# Reading the interface between a minibinder and an Imm26 family immunity protein

Target, an Imm26 family immunity protein from Actinomyces: MITTRKLERQRRKYKITPPRKGDVFTIPLDDGRVHLGQVIAFERFDLLFYTVVFDLVTTPERAPGLVDRALASRPILAGQTMDALFRPGGWKVVGNRPSDAARFLPAYKMDTPRGIFVKDFLTTRQRPATPEEAEHLPPERSTSPMTFQMALNSFHGLADHLDYFDTMDPDNIITAREVFGD

Starting minibinder, 65 residues: MKSREILLLFLKEELLNFIKSAGLTNPSTQKKVDEAIAKYADDGDFEAFEKVMNELMKMYRKKKK

Backbone model:
Amino acid sequence: MITTRKLERQRRKYKITPPRKGDVFTIPLDDGRVHLGQVIAFERFDLLFYTVVFDLVTTPERAPGLVDRALASRPILAGQTMDALFRPGGWKVVGNRPSDAARFLPAYKMDTPRGIFVKDFLTTRQRPATPEEAEHLPPERSTSPMTFQMALNSFHGLADHLDYFDTMDPDNIITAREVFGD
Amino acid sequence: MKSREILLLFLKEELLNFIKSAGLTNPSTQKKVDEAIAKYADDGDFEAFEKVMNELMKMYRKKKK
């Protein structure tokens, strides 16, 4: 069984600095450029978080000055992930701004003994799924930060495309706002 | 369910979805995935997961050539 002490030891071993809600951070491309992303919200156990990456490419040196411009840009990737790459040479926090949770947070379907339900990201709302929702909503899924980087590189032709990356395309993500009516 | 157990579940599903999408669903690849998940569950070392993901991507690039 993995304990809180083991988790803290791993973070020290890899020099991981966990981000906070609203943190704006750089994600590196293989060619040395960076995109900016934002931590939108943590799930109820504060271990995993939902993040959005924006359509603005820059250098690591310029990124801290471009936070607001990036947040005004179109989202190009989104998903639930973990803090494993918030370490030297990896993802780097460069600012913090209020996050637009209502705009970005997803809805998921949930397979239970009582049938298929829909839920929001924070698990504060849930109800039985309609037949259409049961067929078309995705189950809750997390994506490793390495896969986020691969998908981002693929967006620029720096890596091959995989169908799996389409699950992180904001155009393919159904939001809690769409499902629960906000 | 404990936070670490939730993370293990999602990392396991990540690896399985990757091998399905990349067309690498064979017994040897499945064994590598199972071993990485077991090592992560035992000592919490994310390095094993990162290593297996990198190996799978390399295998995928070779398959496409």
């Amino acid at each position: 069984m993995i304990t809180t002490r083991k988790l803290e030891r791993q973070r020290r071993k890899y020099k991981i600095t966990p981000p906070r809600k609203g943190d704006v951070f750089t994600i590196p491309l293989d060619d040395g450029r960076v995109h900016l992303g934002q931590v939108i919200a943590f799930e109820r156990f504060d271990l995993l978080f939902y993040t959005v990456v924006f359509d603005l490419v820059t250098t690591p040196e310029r990124a801290p000055g471009l936070v607001d411009r990036a947040l005004a840009s179109r989202p190009i990737l989104a998903g639930q992930t973990m803090d494993a790459l918030f370490r030297p040479g990896g993802w780097k926090v460069v600012g913090n701004r209020p996050s637009d949770a209502a705009r970005f947070l997803p809805a998921y379907k949930m397979d239970t003994p009582r049938g298929i339900f829909v839920k929001d990201f924070l698990t504060t709302r849930q109800r039985p799924a309609t037949p259409e929702e049961a067929e078309h909503l995705p189950p809750e899924r997390s994506t490793s930060p390495m896969t986020f980087q691969m998908a981002l590189n693929s967006f620029h032709g720096l890596a091959d495309h995989l169908d799996y990356f389409d699950t992180m395309d904001p155009d393919n993500i159904i939001t809690a706002r769409e499902v629960f009516g906000d | 369910m404990k936070s670490r157990e939730i993370l293990l579940l999602f990392l396991k599903e990540e690896l399985l979805n990757f091998i399905k999408s990349a067309g690498l669903t064979n017994p040897s690849t499945q064994k590598k995935v199972d071993e990485a998940i077991a090592k992560y569950a035992d000592d919490g070392d994310f390095e094993a997961f990162e290593k297996v993901m990198n190996e799978l991507m390399k295998m995928y690039r070779k398959k496409k050539k």

The site runs from a hydrophobic patch on the target (Phe45, Leu47, Leu48, Met82), across its polar Glu140–Ser144 loop, to its Met146, Met150, Leu162 and Tyr164. The binder covers this mainly with helices 1 and 3. All structures and effects on binding here are computed, not measured.

Each step modifies the parent sequence, the best design so far. Residues are the binder's unless I assign them to the target.

## Helices 1 and 3 and the region between them

Step 1 makes Ser3→Met and Asp43→Ala. Ser3 rests on target Leu47, and the Asp43 backbone hydrogen-bonds to target Gln10. Following these substitutions, predicted binding is about unchanged, so the parent stays. Met3 also reaches target Glu43, Phe45 and Leu48, but backbone bonds to target Gln10 disappear. The effects may cancel.

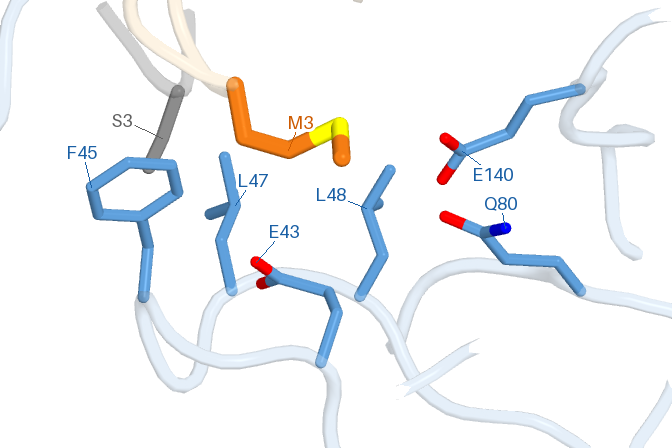
Ser3→Met near target Glu43, Phe45, Leu47 and Leu48, with the old binder laid onto the new pose (old side chain gray, new orange, target residues blue). The close-ups each come from a single predicted structure, whose polar contacts are dashed; only those that persist from model to model count as bonds in the text.

Step 2 pairs Phe10→Lys with Glu50→Tyr. Phe10 lies against target Leu48, Glu140 and Ser142, while Glu50 forms a salt bridge with target Arg87 and touches target Met146. The pair hurts modelled binding and is dropped. The variant can't be placed reliably, so I can only infer that losing the ring, the salt bridge or both is costly.

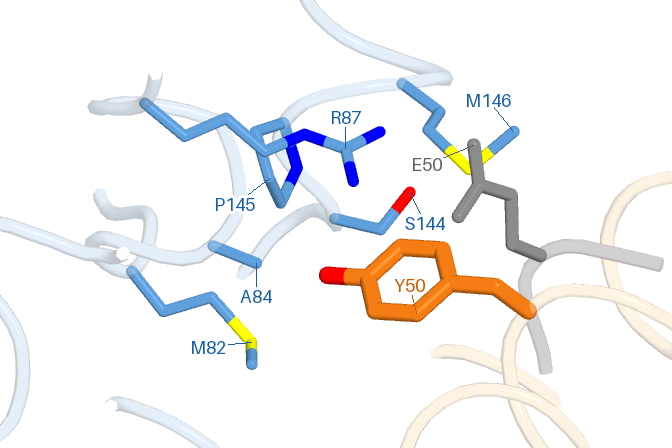
Glu50→Tyr beside target Ala84, Arg87 and Met146.

Step 3 tries Phe46→Met and Arg61→Tyr. Phe46 sits among target Met82, Ala84 and Met146, and Arg61 has no regular partner. The prediction places this variant below the parent sequence. Its geometry is uncertain, though a flexible methionine may fill that hydrophobic spot less well than a ring.

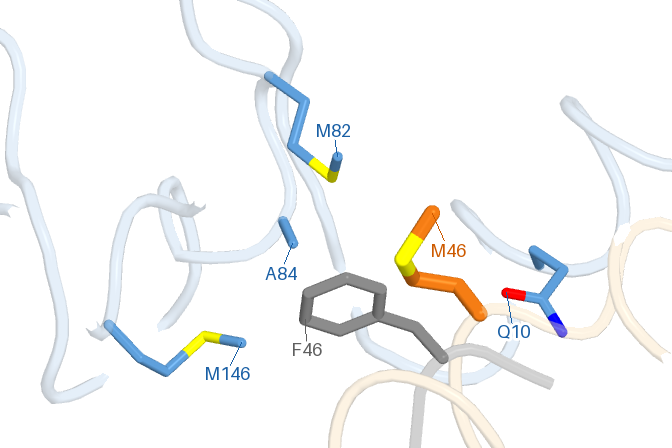
Phe46→Met among target Met82, Ala84 and Met146.

Step 4 combines Asp43→Val, where the backbone bonds to target Gln10, with Glu50→Leu, replacing the partner of target Arg87. My read: probably a loss in predicted affinity. There is no dependable structure, but both variants lacking Glu50 fall behind, which suggests, without proving, that its charge is useful.

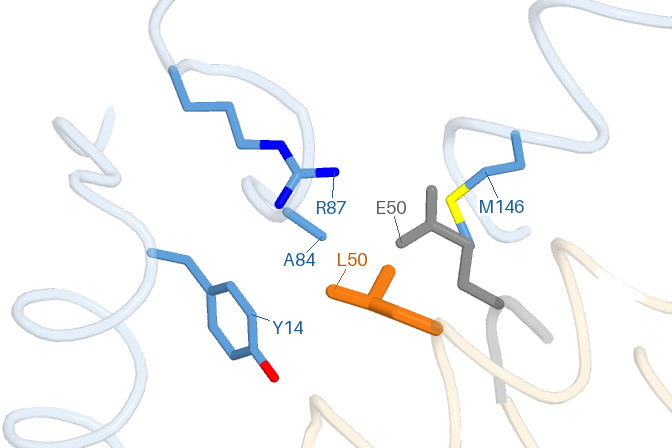
Glu50→Leu near target Tyr14, Arg87 and Met146.

Step 5 makes Arg4→Val and Glu14→Arg. Arg4 grazes target Ile2 and Leu47, whereas Glu14 hydrogen-bonds to the target's Ser144 backbone and its Ser144 and Thr147 side chains. Bottom line: far poorer predicted binding. No clear binding mode emerges. I suspect position 14, since a long, positive side chain cannot accept hydrogen bonds as a carboxylate does.

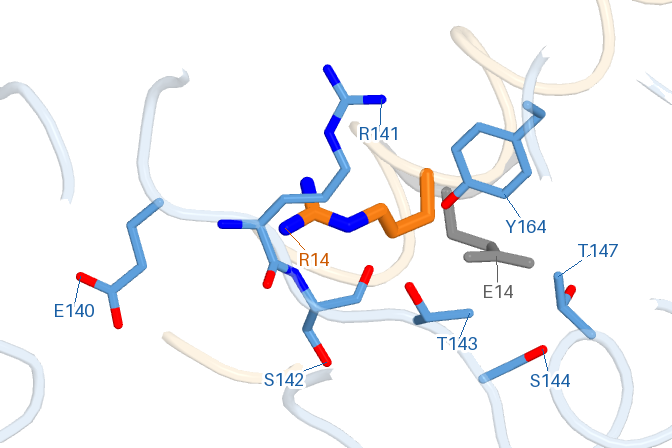
Glu14→Arg near target Ser144, Thr147 and Tyr164, with the variant laid onto the earlier design's pose.

Step 6 brings Leu7→Ser and Tyr40→Val. Leu7 nestles against target Leu47, Leu48 and Met82, and Tyr40 skims target Ile2 and Met82. With these substitutions, the modelled complex shows impaired binding, so the starting design remains the parent. The placement is unreliable, but small, polar serine is plausibly a poor match for that greasy patch.

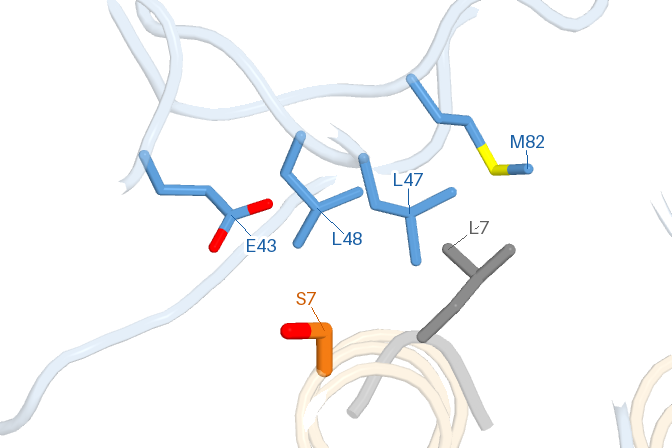
Leu7→Ser facing target Leu47, Leu48 and Met82.

## Around target Met146 and Phe45

Step 7 is a single substitution, Asn54→Arg, at a helix 3 position with no consistent target contact. It helps predicted binding greatly and becomes the parent. Arg54 lies against target Met146, probably because its long aliphatic stem reaches where asparagine cannot. Elsewhere, Tyr40 settles onto target Met82 and Asp43 forms a salt bridge with target Lys13, so part of the gain may be indirect.

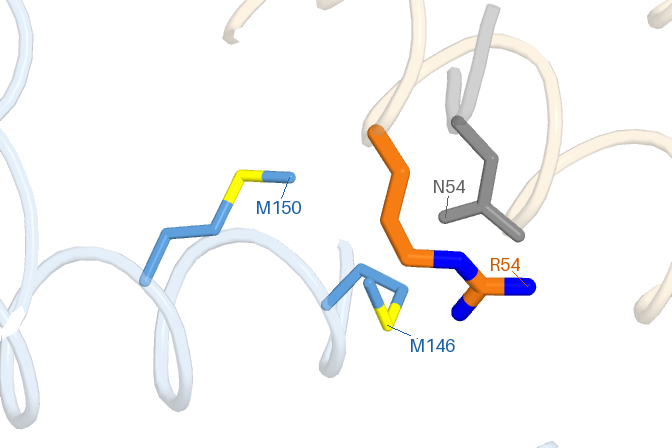
Asn54→Arg beside target Met146 and Met150.

Step 8 tries Ser3→Pro, next to target Leu47, and Thr25→Leu, in a loop with no stable hold on the target. The calculation puts the pair below the parent sequence. Pro3 meets target Phe45, Ile6 loses its contact with that ring, and Leu25 finds no partner. Either substitution could be responsible.

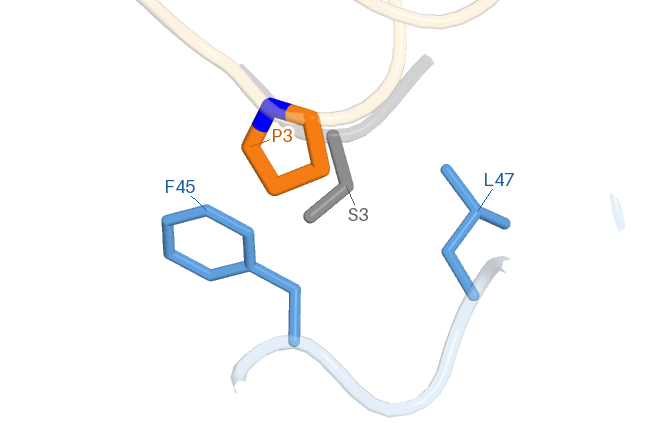
Ser3→Pro near target Phe45 and Leu47.

Step 9 makes Ile6→Thr and Leu7→Ala. Ile6 covers target Phe45, and Leu7 covers target Leu47, Leu48 and Met82. My read: probably a large loss in computed affinity. Thr6 disengages, and Ala7 keeps only target Leu47. Together with step 6, this suggests that the patch needs hydrophobic bulk at position 7.

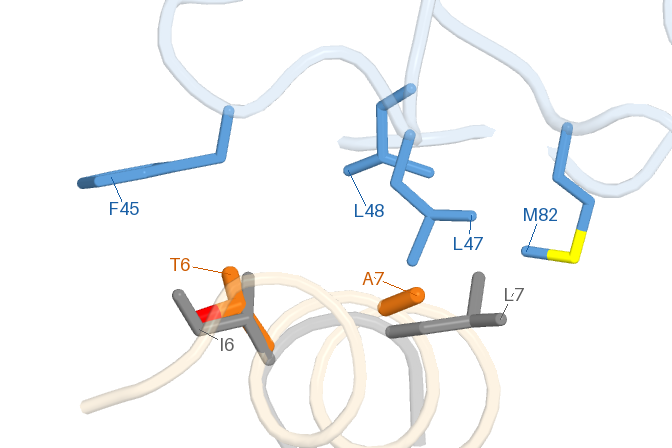
Leu7→Ala and Ile6→Thr opposite target Phe45, Leu47, Leu48 and Met82.

## Helix 1 along the target's polar loop

Step 10 pairs Ile6→Arg with Glu14→Asp. Ile6 touches target Phe45, and Glu14 hydrogen-bonds to target Ser144 and Thr147. Bottom line: greatly improved predicted binding, and both substitutions join Arg54 in the parent.

Arg6 still touches target Phe45 and adds salt bridges to target Glu43 and Glu140. Asp14 keeps the glutamate's hydrogen bonds and also bonds to target Tyr164. A positive charge likely suits the acids bordering the hydrophobic patch, and the shorter carboxylate may fit the loop more neatly. I can't divide the credit between them.

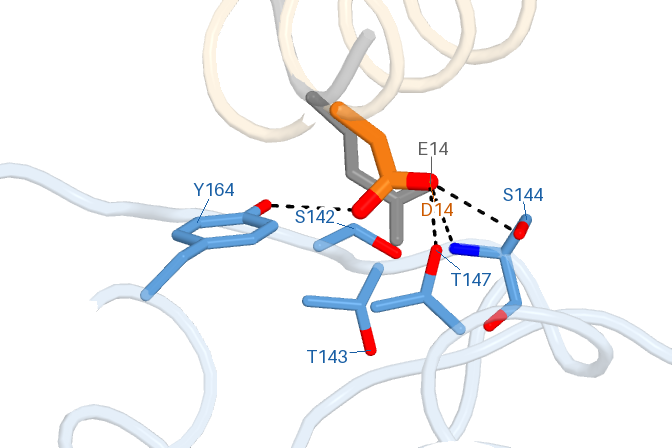
Glu14→Asp among target Thr143, Ser144, Thr147 and Tyr164.

Step 11 makes Asn17→Arg and Ala22→Tyr. Asn17 leans on target Tyr164, and Ala22 brushes target Leu162. After the change, the complex shows severely impaired binding in the prediction. Tyr22 engages target Leu162 and Arg17 bonds to the target's Ser142 backbone, but Arg17 also approaches target Arg141, and Asp14 loses its bond to the target's Ser144 backbone. Charge repulsion and a disturbed Asp14 network may outweigh the additions.

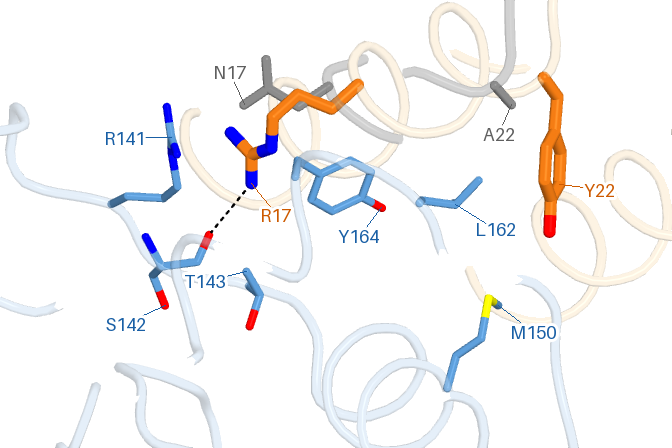
Asn17→Arg and Ala22→Tyr near target Arg141, Ser142, Leu162 and Tyr164.

## The rim of the site

Step 12 combines Ser3→Pro with Leu56→Val. Ser3 now touches target Phe45 and Leu47, while Leu56 has no lasting target contact. The pair helps modelled binding, and both are carried forward. Pro3 rests on target Phe45, Val56 stays out of contact, the Asp42 backbone bonds to target Gln10, and Met57 reaches target Leu162. Since Pro3 also appears in step 8, the companion substitution or the newer parent may matter. Local contacts don't explain the difference.

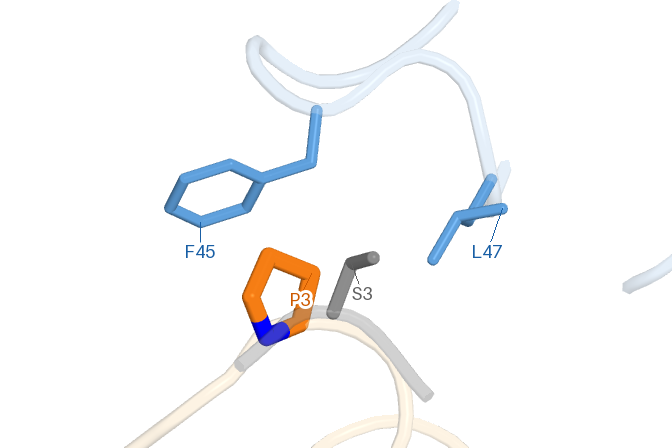
Ser3→Pro alongside target Phe45 and Leu47.

Step 13 is Gly44→Tyr alone, in the loop before helix 3, where glycine lightly contacts target Gln10 and Tyr14. The prediction ranks it below the parent sequence. Tyr44 merely grazes target Lys6, and the bond from Asp42 to target Gln10 is lost. This turn may need glycine's small size or backbone freedom.

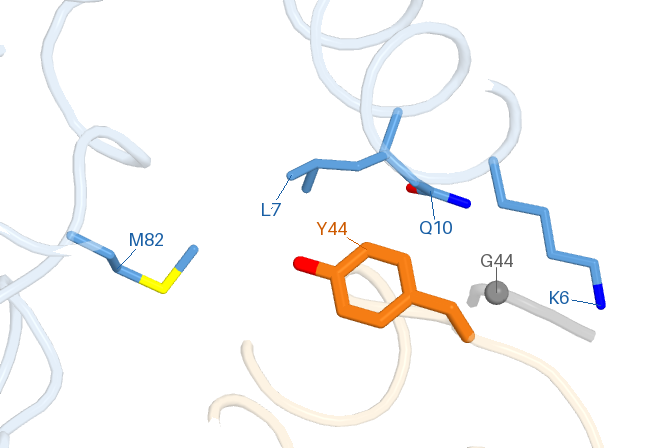
Gly44→Tyr near target Lys6, Leu7 and Gln10, with the old binder laid onto the new pose.

## The aromatic contacts and the ends of helix 1

Step 14 tries Phe10→Tyr and Tyr60→His. Phe10 spans target Leu48 and Glu140–Ser142, and Tyr60 meets target Asp160 and Leu162. My read: probably no real difference in predicted affinity, so the parent stays. Both new rings keep those contacts, which likely explains the tolerance. A new hydrogen bond from His60 to target Asp160 brings no evident net gain.

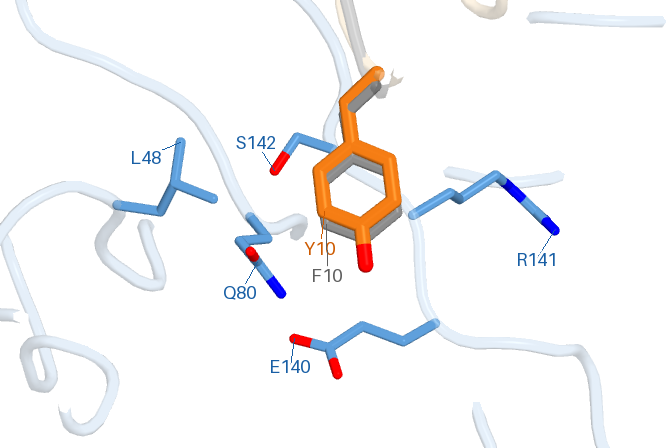
Phe10→Tyr against target Leu48, Glu140, Arg141 and Ser142.

Step 15 makes Phe18→Leu and Arg54→Lys. Phe18 sits among target Met150, Leu162, Tyr164 and Phe165, and Arg54 lies on target Met146. Bottom line: poorer computed binding. Leu18 keeps the same neighbors, but Lys54 lets go of the methionine. That hints that charge alone isn't enough at position 54, although leucine may also fill its pocket less fully.

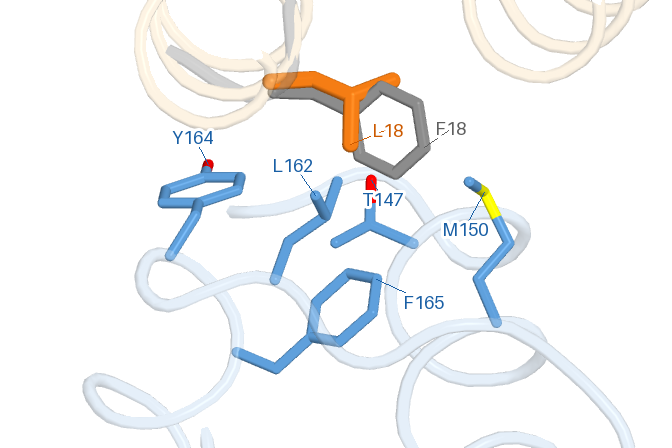
Phe18→Leu among target Met150, Leu162, Tyr164 and Phe165.

Step 16 brings Phe10→Asn, replacing the ring on target Leu48 and the polar loop, and Asn17→Val, beside target Tyr164. Following these substitutions, predicted binding is strongly impaired. Asn10 hydrogen-bonds to target Ser142 but gives up the ring's other contacts, while Val17 still touches target Tyr164. The missing ring is my main suspect, consistent with steps 2 and 14.

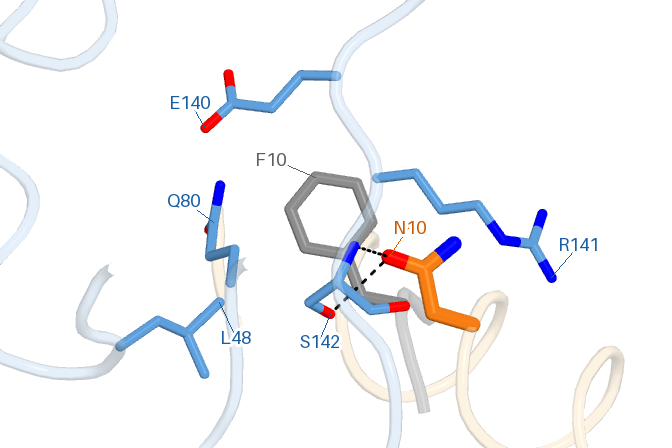
Phe10→Asn near target Leu48, Glu140, Arg141 and Ser142.

Step 17 pairs Arg4→Glu with Ala22→Gly. Arg4 touches target Ile2, and Ala22 only just reaches target Leu162. The pair hurts modelled binding badly. Glu4 gains contacts along the target's N-terminus, including hydrogen bonds to target Thr4, yet Leu7 slips off target Leu48 and Asp14 loses its packing against target Ser144. Glu4 may pull helix 1 out of position, or glycine may destabilize the helix.

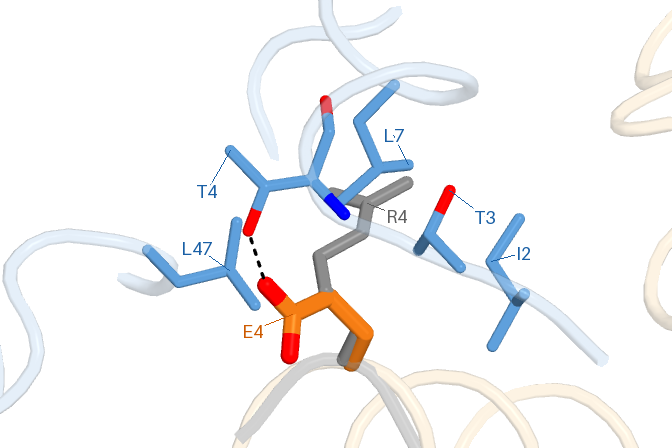
Arg4→Glu beside target Ile2, Thr3, Thr4 and Leu7.

## The whole interface

The best design comes from step 12 and carries Ser3→Pro, Ile6→Arg, Glu14→Asp, Asn54→Arg and Leu56→Val. It is predicted to bind far better than the start, with a confidently modelled interface.

Its sequence: MKPRERLLLFLKEDLLNFIKSAGLTNPSTQKKVDEAIAKYADDGDFEAFEKVMREVMKMYRKKKK

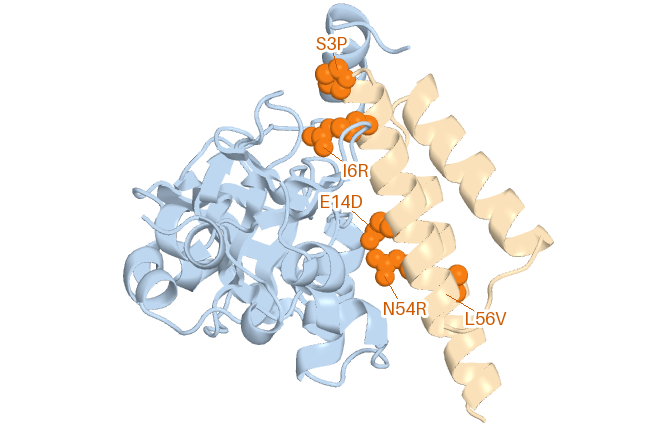
The final complex, with the target pale blue, the binder pale orange and side chains that differ from the start as orange spheres.

On helix 1, the predictions favor a leucine-sized hydrophobe at position 7 for the target's Leu47–Leu48 patch, an aromatic ring at 10, and a carboxylate at 14 to bond with target Ser144, Thr147 and Tyr164. Aspartate there does best together with arginine at 6, which bridges target Glu43 and Glu140. Phenylalanine at 18 appears to suit the pocket around target Met150.

On helix 3, the clearest predicted preference is arginine at 54, against target Met146. Paired substitutions give weaker support for keeping Phe46 in its hydrophobic spot and Glu50 opposite target Arg87.

The predictions disfavor tyrosine in place of Gly44, along with variants that shrink Leu7, remove the ring at 10, put arginine at 14 or 17, or combine Glu4 with Gly22. Extra contacts at the edge don't appear to make up for loosening the central ones.